# Designing an antibody against a DUF1987 domain-containing protein, one swap at a time

The target is a DUF1987 domain-containing protein from a Bacteroidota bacterium, and the binder is an antibody Fv, a paired heavy-chain and light-chain variable domain.

Target sequence: MELLRIESTKFTPGILLDPHTHVLEFYGFSLPENAIEFYDPVIHWIANYKNKILSMSAFPNIHVIFKFSYFNSSSLRKIIEIFGHFSELYHKGVPITISWQYDSEDLSMAESGKEIGEIAKIPVTLVAYN

Starting design: VH: EVQLQESGPSLVKPSQTLSLTCSVTGDFIKIDYWSWIRKFPGNKLEYMGYIQEMDRTHYHPSLKSRISITRDTSKNQHYLQLSSVTTEDTATYYCANEDRFYWGEGTLVTVSA VL: DIVLTQSPATLSVTPGDSVSLSCRASQSVYFMDHWYQQKSHESPRLLIKYPHLRQSGIPSRFSGSGSGTDFTLSINSVETEDFGMYFCQQNYSATRTFGGGTKLEIK

The two are predicted to dock like this:
């Protein structure tokens, strides 16, 4: 399967999903005019990637990195869907880690990462920067 | 300590437009989903619709021909308009913040000739 | 519309009994299911947001579980103040819906 790259804009996040290095990155601002239209291709890619990982005889280490500056409520719903796929990998024994990076002055963003991990029942490592 | 308060008429005649105001204190309505929900006699709940960022709205399909949800962020208020009401629209109307699960106290609206 | 089917419609119990209330969605709502309690003349009270996150101030005898299409609210050792209506609600689809409710009443 091919690498998925979406360049960030002022209102939409950058996304880099590399199925060969197993590093999955989400960053920037998420305020899409249509969150379904923006995220569903990404979610479809992740679902296919998950199925390919689960079919392997040995699981790779997967590293997921979130570095949002901001996201709105419609994006939150899509982020929770994405976490659902990561949670399935985690509970099936795949060595997947989730790093939630946040500006040290943005404690609300840190709390968001913690709560999303609790909702999806997958550990989230909170990583402050600045 | 977010507070939501519904206000408007308690009695509306059939065929008129029901207009309600939700006043919000302790939070800004510019973000999140701000919604209207109603409870009918007999304890059935209906999610009527919401307004979100950039004034995007969604309405229950059974209501979409006669419902309008709007907001005024400078007054920190959002509004429900339901046109062409009948006695079947008699209900307790609530405004709510969906994302943080805050509800107003509700206001009973009776539609009667 | 995503239909939420709650069962049973009425649950008659003696205080001290343990009960489970079911909410079944017509299609997957992932983790976007929430539980409310409503007593007469009150606004709905959020018990559990998402399937299992009990809200502050809610007694530990309340718990929730599930994902996808099947969700359960459990009350361990029902107390007299627990009698009333219980609703599940999904906010996954654009058209948010409530279940028809379960009435918990004294036997």
């Amino acid at each position: 399967m091919e690498l998925l790259r979406i360049e960030s804009t002022k209102f939409t996040p950058g996304i880099l999903l590399d199925p060969h290095t197993h590093v999955l990155e989400f960053y920037g601002f998420s305020l899409p005019e249509n969150a379904i239209e923006f995220y569903d291709p990404v979610i479809h890619w992740i679902a296919n990637y998950k199925n390919k990982i689960l079919s392997m005889s040995a699981f790779p280490n997967i590293h997921v990195i979130f570095k949002f500056s901001y996201f709105n409520s419609s994006s939150l719903r899509k982020i929770i869907e994405i976490f659902g796929h990561f949670s399935e990998l985690y509970h099936k024994g795949v060595p997947i880690t989730i790093s939630w990076q946040y500006d040290s002055e943005d404690l609300s963003m840190a709390e968001s990462g913690k709560e999303i991990g609790e909702i999806a029942k997958i550990p989230v490592t909170l990583v402050a920067y600045n | 300590e977010v507070q939501l308060q519904e206000s408007g008429p308690s009695l509306v005649k059939p065929s008129q437009t029901l207009s309600l105001t939700c006043s919000v204190t302790g939070d800004f309505i510019k973000i999140d989903y701000w919604s209207w929900i109603r409870k009918f006699p007999g304890n059935k709940l209906e999610y009527m619709g919401y307004i979100q960022e950039m004034d995007r709205t969604h309405y229950h399909p059974s209501l979409k021909s006669r419902i309008s949800i709007t907001r005024d962020t400078s007054k920190n208020q959002h509004y429900l308009q339901l046109s062409s009401v009948t006695t079947e629209d008699t209900a307790t109307y609530y405004c709510a913040n969906e994302d943080r699960f805050y509800w107003g106290e509700g206001t009973l609206v009776t539609v009667s000739a | 519309d995503i239909v939420l089917t709650q069962s049973p419609a009425t649950l008659s119990v003696t205080p001290g009994d343990s009960v489970s209330l079911s909410c079944r969605a017509s299609q997957s709502v992932y983790f976007m299911d929430h539980w409310y309690q409503q007593k007469s003349h009150e606004s709905p009270r959020l018990l559990i947001k998402y399937p299992h996150l009990r809200q502050s101030g809610i007694p530990s005898r309340f718990s929730g579980s599930g994902s996808g299409t099947d969700f359960t609210l459990s009350i361990n050792s029902v107390e007299t103040e627990d009698f009333g209506m219980y609703f599940c609600q999904q906010n996954y689809s654009a058209t948010r819906t409530f279940g028809g409710g379960t009435k918990l009443e004294i036997k």

Everything below, complexes and binding outcomes alike, was computed by a model and never measured in a laboratory. Residues are numbered sequentially along each chain.

## 1. Heavy-chain R56F

Heavy-chain Arg56 sits in CDR-H2. In the starting design, its side chain hydrogen-bonded to the backbone of the target's Glu33 and lay against that residue. This swap replaced a long, charged side chain with an aromatic ring.

The mutant is a better predicted binder than the starting design, so it became the parent. Phe56 kept the contact with target Glu33 but lost the hydrogen bond. Elsewhere, heavy-chain Ile31 now rested on target Tyr70, and heavy-chain Tyr33 hydrogen-bonded to target Ser74. These new contacts may have helped, but they don't show how much Phe56 itself contributed.

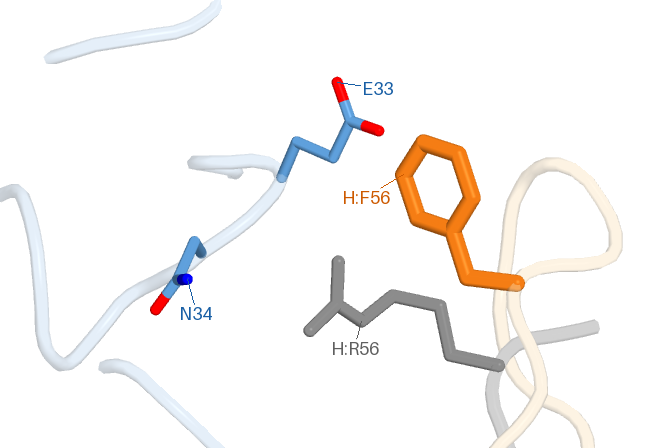
Heavy-chain R56F beside target Glu33 and Asn34, with the old side chain in gray, the new one in orange and the target's residues in blue. Throughout, dashed lines are the polar contacts of just the one model drawn; a bond that most other predictions lack is treated as absent in the text.

## 2. Light-chain Y50W

Light-chain Tyr50, in CDR-L2, lay against Ile80 and Ile119 on the target. Trp is also aromatic, but larger.

Predicted binding is weaker than the parent's, and the swap was dropped. The model did not settle on a reliable placement for this mutant, so its contacts can't explain the result.

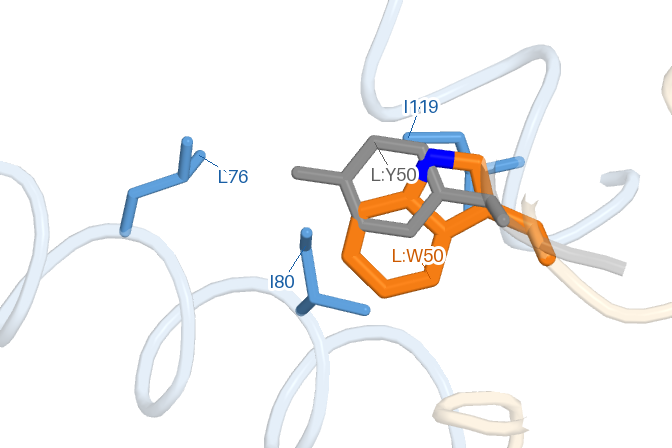
Light-chain Y50W near target Leu76, Ile80 and Ile119.

## 3. Heavy-chain Y33E

Heavy-chain Tyr33 is in CDR-H1. In the parent it rested on target Ser73 and hydrogen-bonded to target Ser74. The swap exchanged a neutral aromatic side chain for a shorter, negatively charged one.

This mutant is predicted to bind far more tightly, and it became the new parent. The binder's Glu33 formed a salt bridge with the target's Arg77. Heavy-chain Asp99 also gained a salt bridge to Arg77 and a contact with Ser73, while heavy-chain Asp32 hydrogen-bonded to Ser73. The likely reason is charge: a negative side chain suits a site with an exposed arginine.

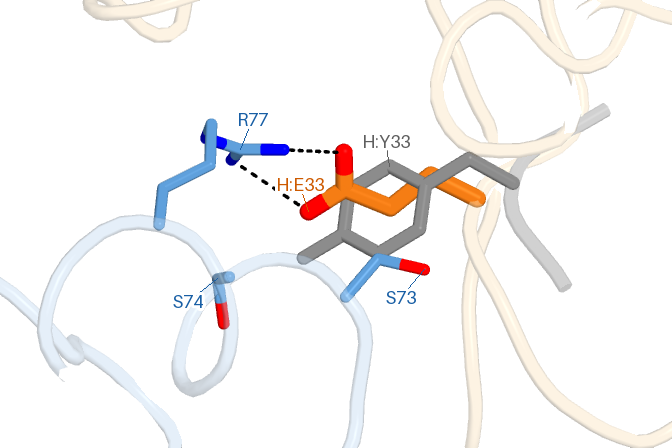
Heavy-chain Y33E facing target Ser73, Ser74 and Arg77.

## 4. Heavy-chain M54L

Heavy-chain Met54, in CDR-H2, had no steady contact with the target. Leu is another hydrophobic residue, with a branched side chain.

Predicted binding was essentially unchanged, and the parent stayed as it was. Leu54 only grazed target Phe11, and the hydrogen bond from heavy-chain Asp32 to target Ser73 disappeared. Exchanging one hydrophobic side chain for another at the edge of the interface probably changed little.

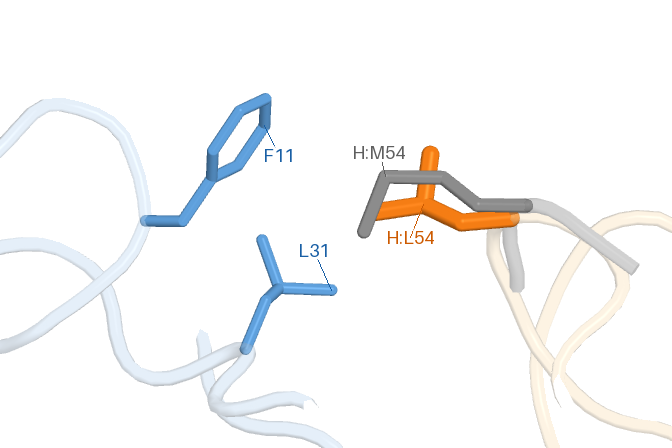
Heavy-chain M54L near target Phe11 and Leu31.

## 5. Heavy-chain D32A

Heavy-chain Asp32, in CDR-H1, hydrogen-bonded to target Ser73. Ala removes the charge and nearly all of the side chain.

The swap is predicted to impair binding, so Asp32 was kept. Ala32 made no steady contact with the target, although heavy-chain Met54 now rested on target Phe11. The loss probably reflects the missing polar group beside Ser73, which the new hydrophobic contact did not offset.

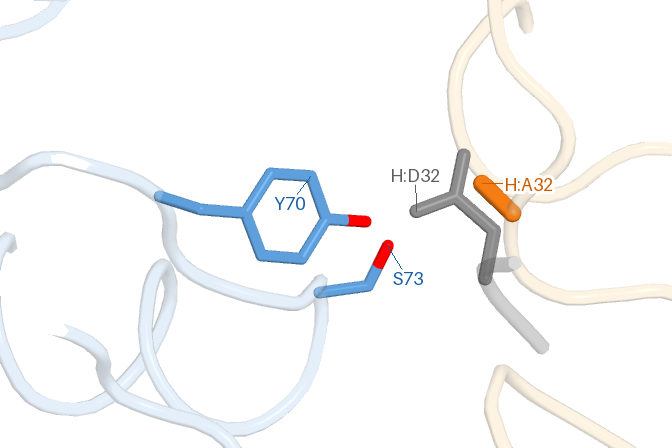
Heavy-chain D32A near target Tyr70 and Ser73.

## 6. Light-chain Y30L

Light-chain Tyr30 is in CDR-L1, where it both hydrogen-bonded to target Glu81 and lay against it. Leu is smaller, and it has neither an aromatic ring nor a polar group.

This mutant is a poorer predicted binder than the parent, and Tyr30 stayed. Leu30 still touched Glu81, but without the hydrogen bond. Light-chain Phe31 lost its contact with target Ile80, and heavy-chain Asp32 lost its hydrogen bond to Ser73, while heavy-chain Glu53 gained a contact with target Asn72. Leu's smaller, wholly nonpolar side chain is probably a weaker partner for Glu81.

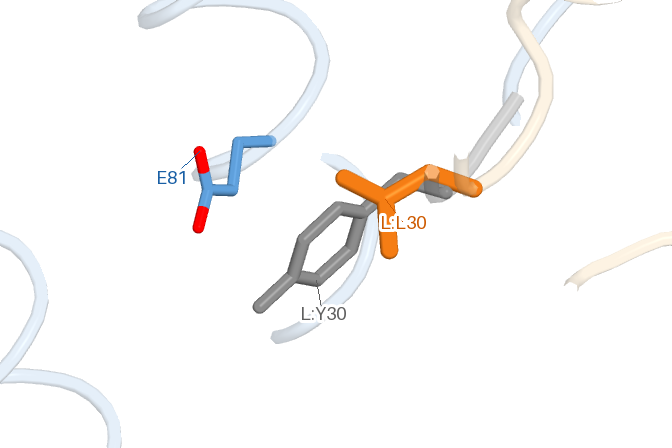
Light-chain Y30L beside target Glu81.

## 7. Heavy-chain D32I

This mutant returned to heavy-chain Asp32 and its hydrogen bond to target Ser73, this time with a bulky hydrophobic replacement.

It is predicted to bind far more weakly than the parent, and the swap was not carried forward. Ile32 rested on target Tyr70, taking over a contact that neighboring heavy-chain Ile31 had made. Heavy-chain Glu53 and Met54 also picked up contacts, with target Asn72 and Phe11 respectively. As with Ala, the polar partner for Ser73 was gone, and the added hydrophobic contacts apparently did not make up for it.

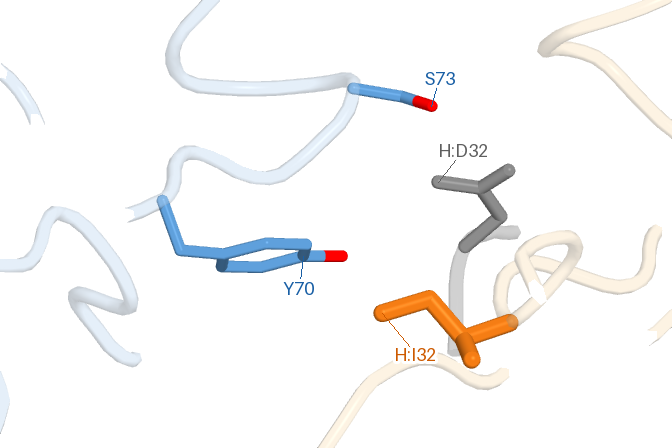
Heavy-chain D32I near target Tyr70 and Ser73.

## 8. Heavy-chain D32N

Here the same Asp32, still hydrogen-bonded to target Ser73 in the parent, was exchanged for Asn. The two are similar in size, but Asn is polar without being charged.

The mutant came out level with the parent in predicted binding, which left the parent in place. Asn32 hydrogen-bonded to both the side chain and the backbone of Ser73, and lay against it. Together with the Ala and Ile results, this suggests that a polar side chain matters more here than a negative charge.

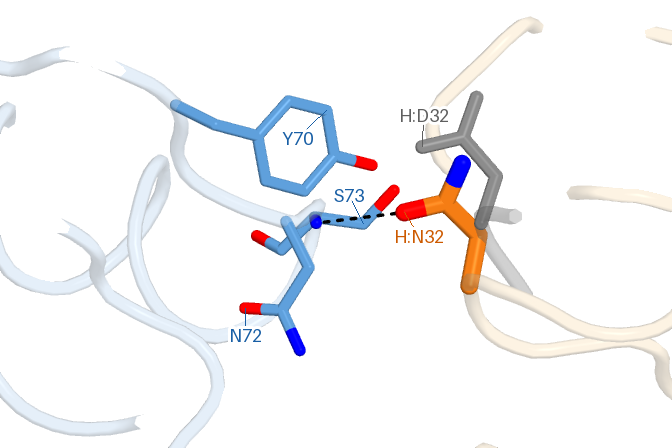
Heavy-chain D32N beside target Tyr70, Asn72 and Ser73.

## 9. Heavy-chain D99W

Heavy-chain Asp99, in CDR-H3, had a salt bridge with target Arg77, as well as a hydrogen bond and close contact with target Ser73. Trp offers a large aromatic surface but no charge.

Predicted binding is weaker, and Asp99 was retained. Trp99 spread over Ser73, Leu76 and Arg77, and the backbone of light-chain Tyr92 gained a hydrogen bond to Arg77. The broader contact probably could not replace the lost negative charge opposite Arg77.

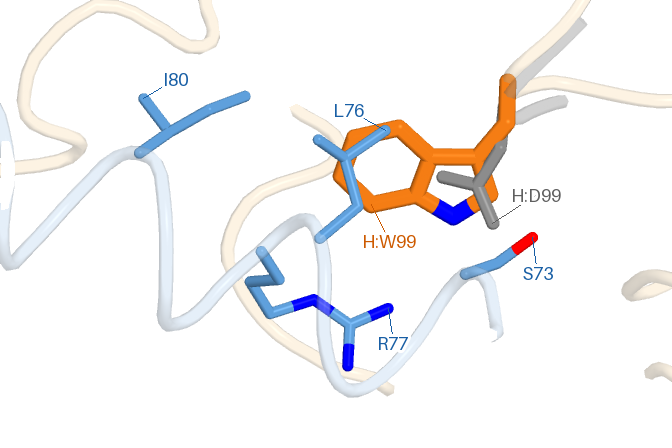
Heavy-chain D99W near target Ser73, Leu76, Arg77 and Ile80.

## 10. Light-chain Y50W, on the newer parent

The swap from the second mutant was tried again, now with heavy-chain Phe56 and Glu33 in place. Light-chain Tyr50 still lay against target Ile80 and Ile119.

Once more, the Trp mutant is a poorer predicted binder than its parent, and Tyr50 remained. This time the contacts could be read. Trp50 touched the same two isoleucines, but heavy-chain Asp99 lost its salt bridge with Arg77, Asp32 its hydrogen bond to Ser73, and Ile31 its contact with Tyr70. New contacts formed elsewhere, including a hydrogen bond from heavy-chain Glu33 to the backbone of target Ser74. Trp's extra bulk may have disturbed the heavy chain's contacts.

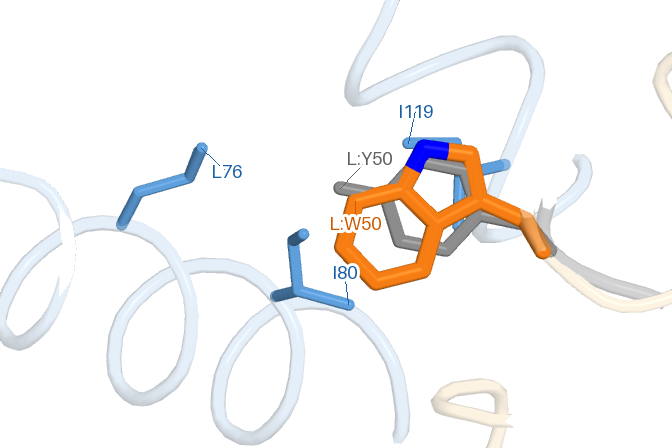
Light-chain Y50W on the newer parent, near target Leu76, Ile80 and Ile119.

## 11. Light-chain Y50R

At the same light-chain position, resting on target Ile80 and Ile119, Tyr50 was next exchanged for Arg, which is long and positively charged.

This swap is predicted to impair binding severely, and it was set aside. The model gave no dependable placement, so there are no new contacts to interpret. A charged group is likely to be a poor match for the two isoleucines that Tyr50 covered.

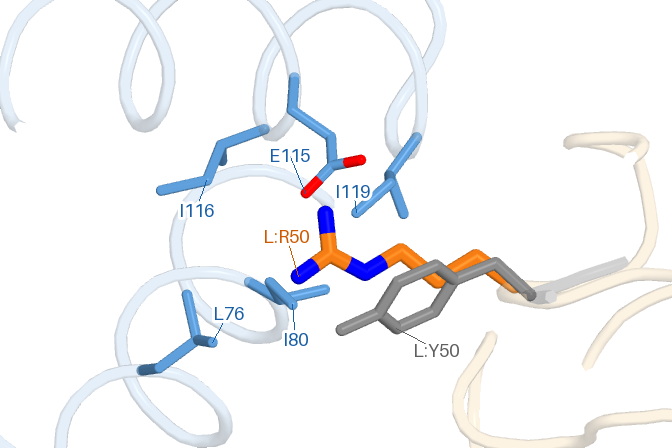
Light-chain Y50R, laid onto the earlier design's pose, near target Leu76, Ile80, Glu115, Ile116 and Ile119.

## 12. Light-chain Y92F

Light-chain Tyr92, in CDR-L3, hydrogen-bonded to target Glu81 and lay against it. Phe keeps the ring but lacks the hydroxyl group.

Predicted binding held steady, with no gain to carry forward. Phe92 kept its contact with Glu81 and lost only the hydrogen bond. The aromatic ring probably does most of the work here.

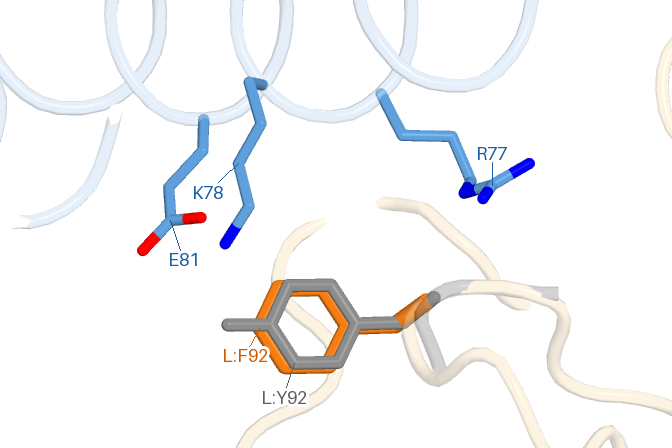
Light-chain Y92F near target Arg77, Lys78 and Glu81.

## 13. Heavy-chain E53N

Heavy-chain Glu53, in CDR-H2, made only marginal contact with target Leu31 and Asn72. Asn is shorter and uncharged.

The mutant is predicted to bind more weakly than the parent, so Glu53 stayed. Yet Asn53 hydrogen-bonded to Asn72 and to the backbone of Leu31, and heavy-chain Gln52 gained a hydrogen bond to target Ser74. Heavy-chain Asp32 lost its bond to Ser73, but the M54L mutant had lost it too, at no predicted cost. The contacts don't explain this result.

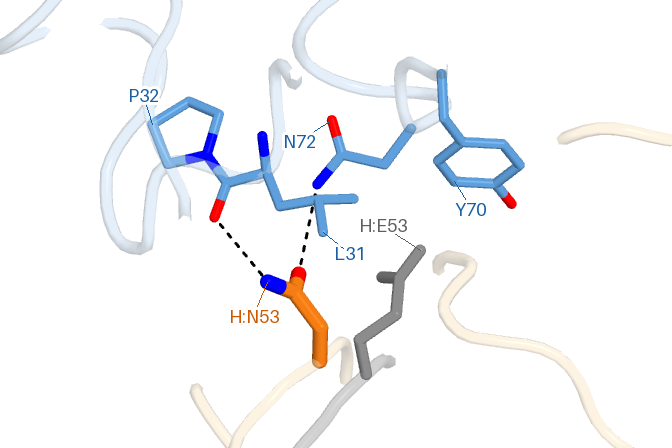
Heavy-chain E53N near target Leu31, Pro32, Tyr70 and Asn72.

## 14. Light-chain Y30W

Light-chain Tyr30 was also exchanged for Trp. In the parent, Tyr30 still combined a hydrogen bond to target Glu81 with close contact. Trp is larger, and its ring can also hydrogen-bond.

The swap is predicted to improve binding, and it was carried forward. Trp30 kept both interactions with Glu81 and extended onto target Gly84 and His85. That wider aromatic contact is the likely reason.

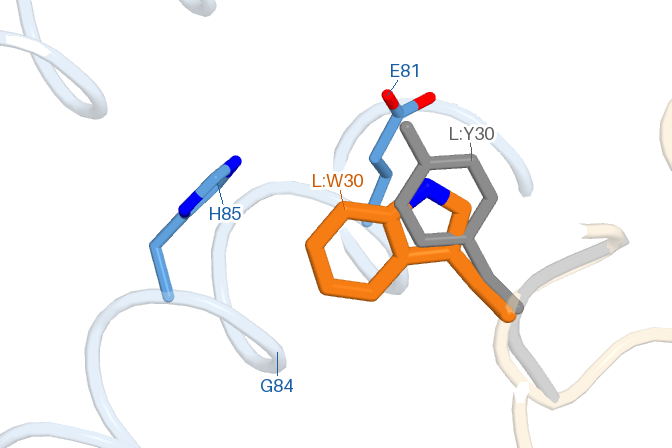
Light-chain Y30W beside target Glu81, Gly84 and His85.

## The final design

The last mutant is the best of the series. It carries heavy-chain R56F + Y33E and light-chain Y30W, and is predicted to bind far more tightly than the starting design.

Final design: VH: EVQLQESGPSLVKPSQTLSLTCSVTGDFIKIDEWSWIRKFPGNKLEYMGYIQEMDFTHYHPSLKSRISITRDTSKNQHYLQLSSVTTEDTATYYCANEDRFYWGEGTLVTVSA VL: DIVLTQSPATLSVTPGDSVSLSCRASQSVWFMDHWYQQKSHESPRLLIKYPHLRQSGIPSRFSGSGSGTDFTLSINSVETEDFGMYFCQQNYSATRTFGGGTKLEIK

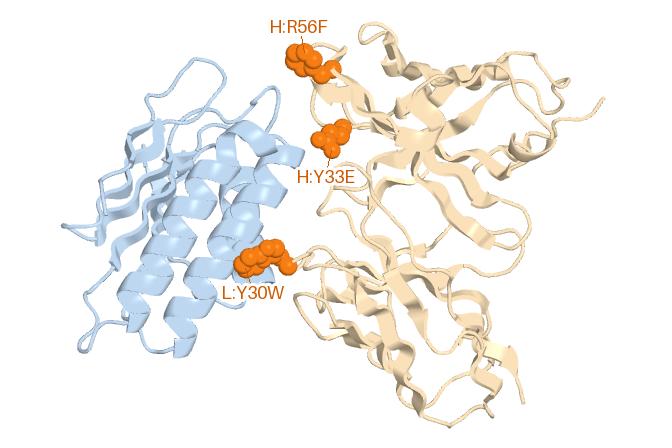
The whole final complex, with the target in pale blue, the binder in pale orange and the side chains that differ from the start as orange spheres.

## What this target wants from a binder

The predictions favor negative charge around the target's Arg77. Heavy-chain Glu33 and Asp99 both form salt bridges with it, and replacing Asp99 with Trp weakened predicted binding. Beside them, heavy-chain position 32 favors a polar side chain next to Ser73: Asp and Asn were about equal, Ala was worse and Ile far worse. The hydrogen bond is not the whole story, since M54L lost it without a predicted penalty.

Around target Glu81, the light chain does best with aromatic residues. At position 30, Trp was favored over Tyr, and Tyr over Leu. At position 92, Tyr and Phe were equivalent, so the hydroxyl group seems dispensable there.

Light-chain position 50 covers Ile80 and Ile119, and Tyr is the best residue tried. The predictions advise against Trp and, more strongly, against Arg.

In CDR-H2, Phe56 was favored over Arg and Glu53 over Asn, though the contacts explain neither preference well. Position 54 tolerated Leu in place of Met. Light-chain Phe31, Lys49, His52 and Leu53 also touch the target in the final model, but no swaps tested them.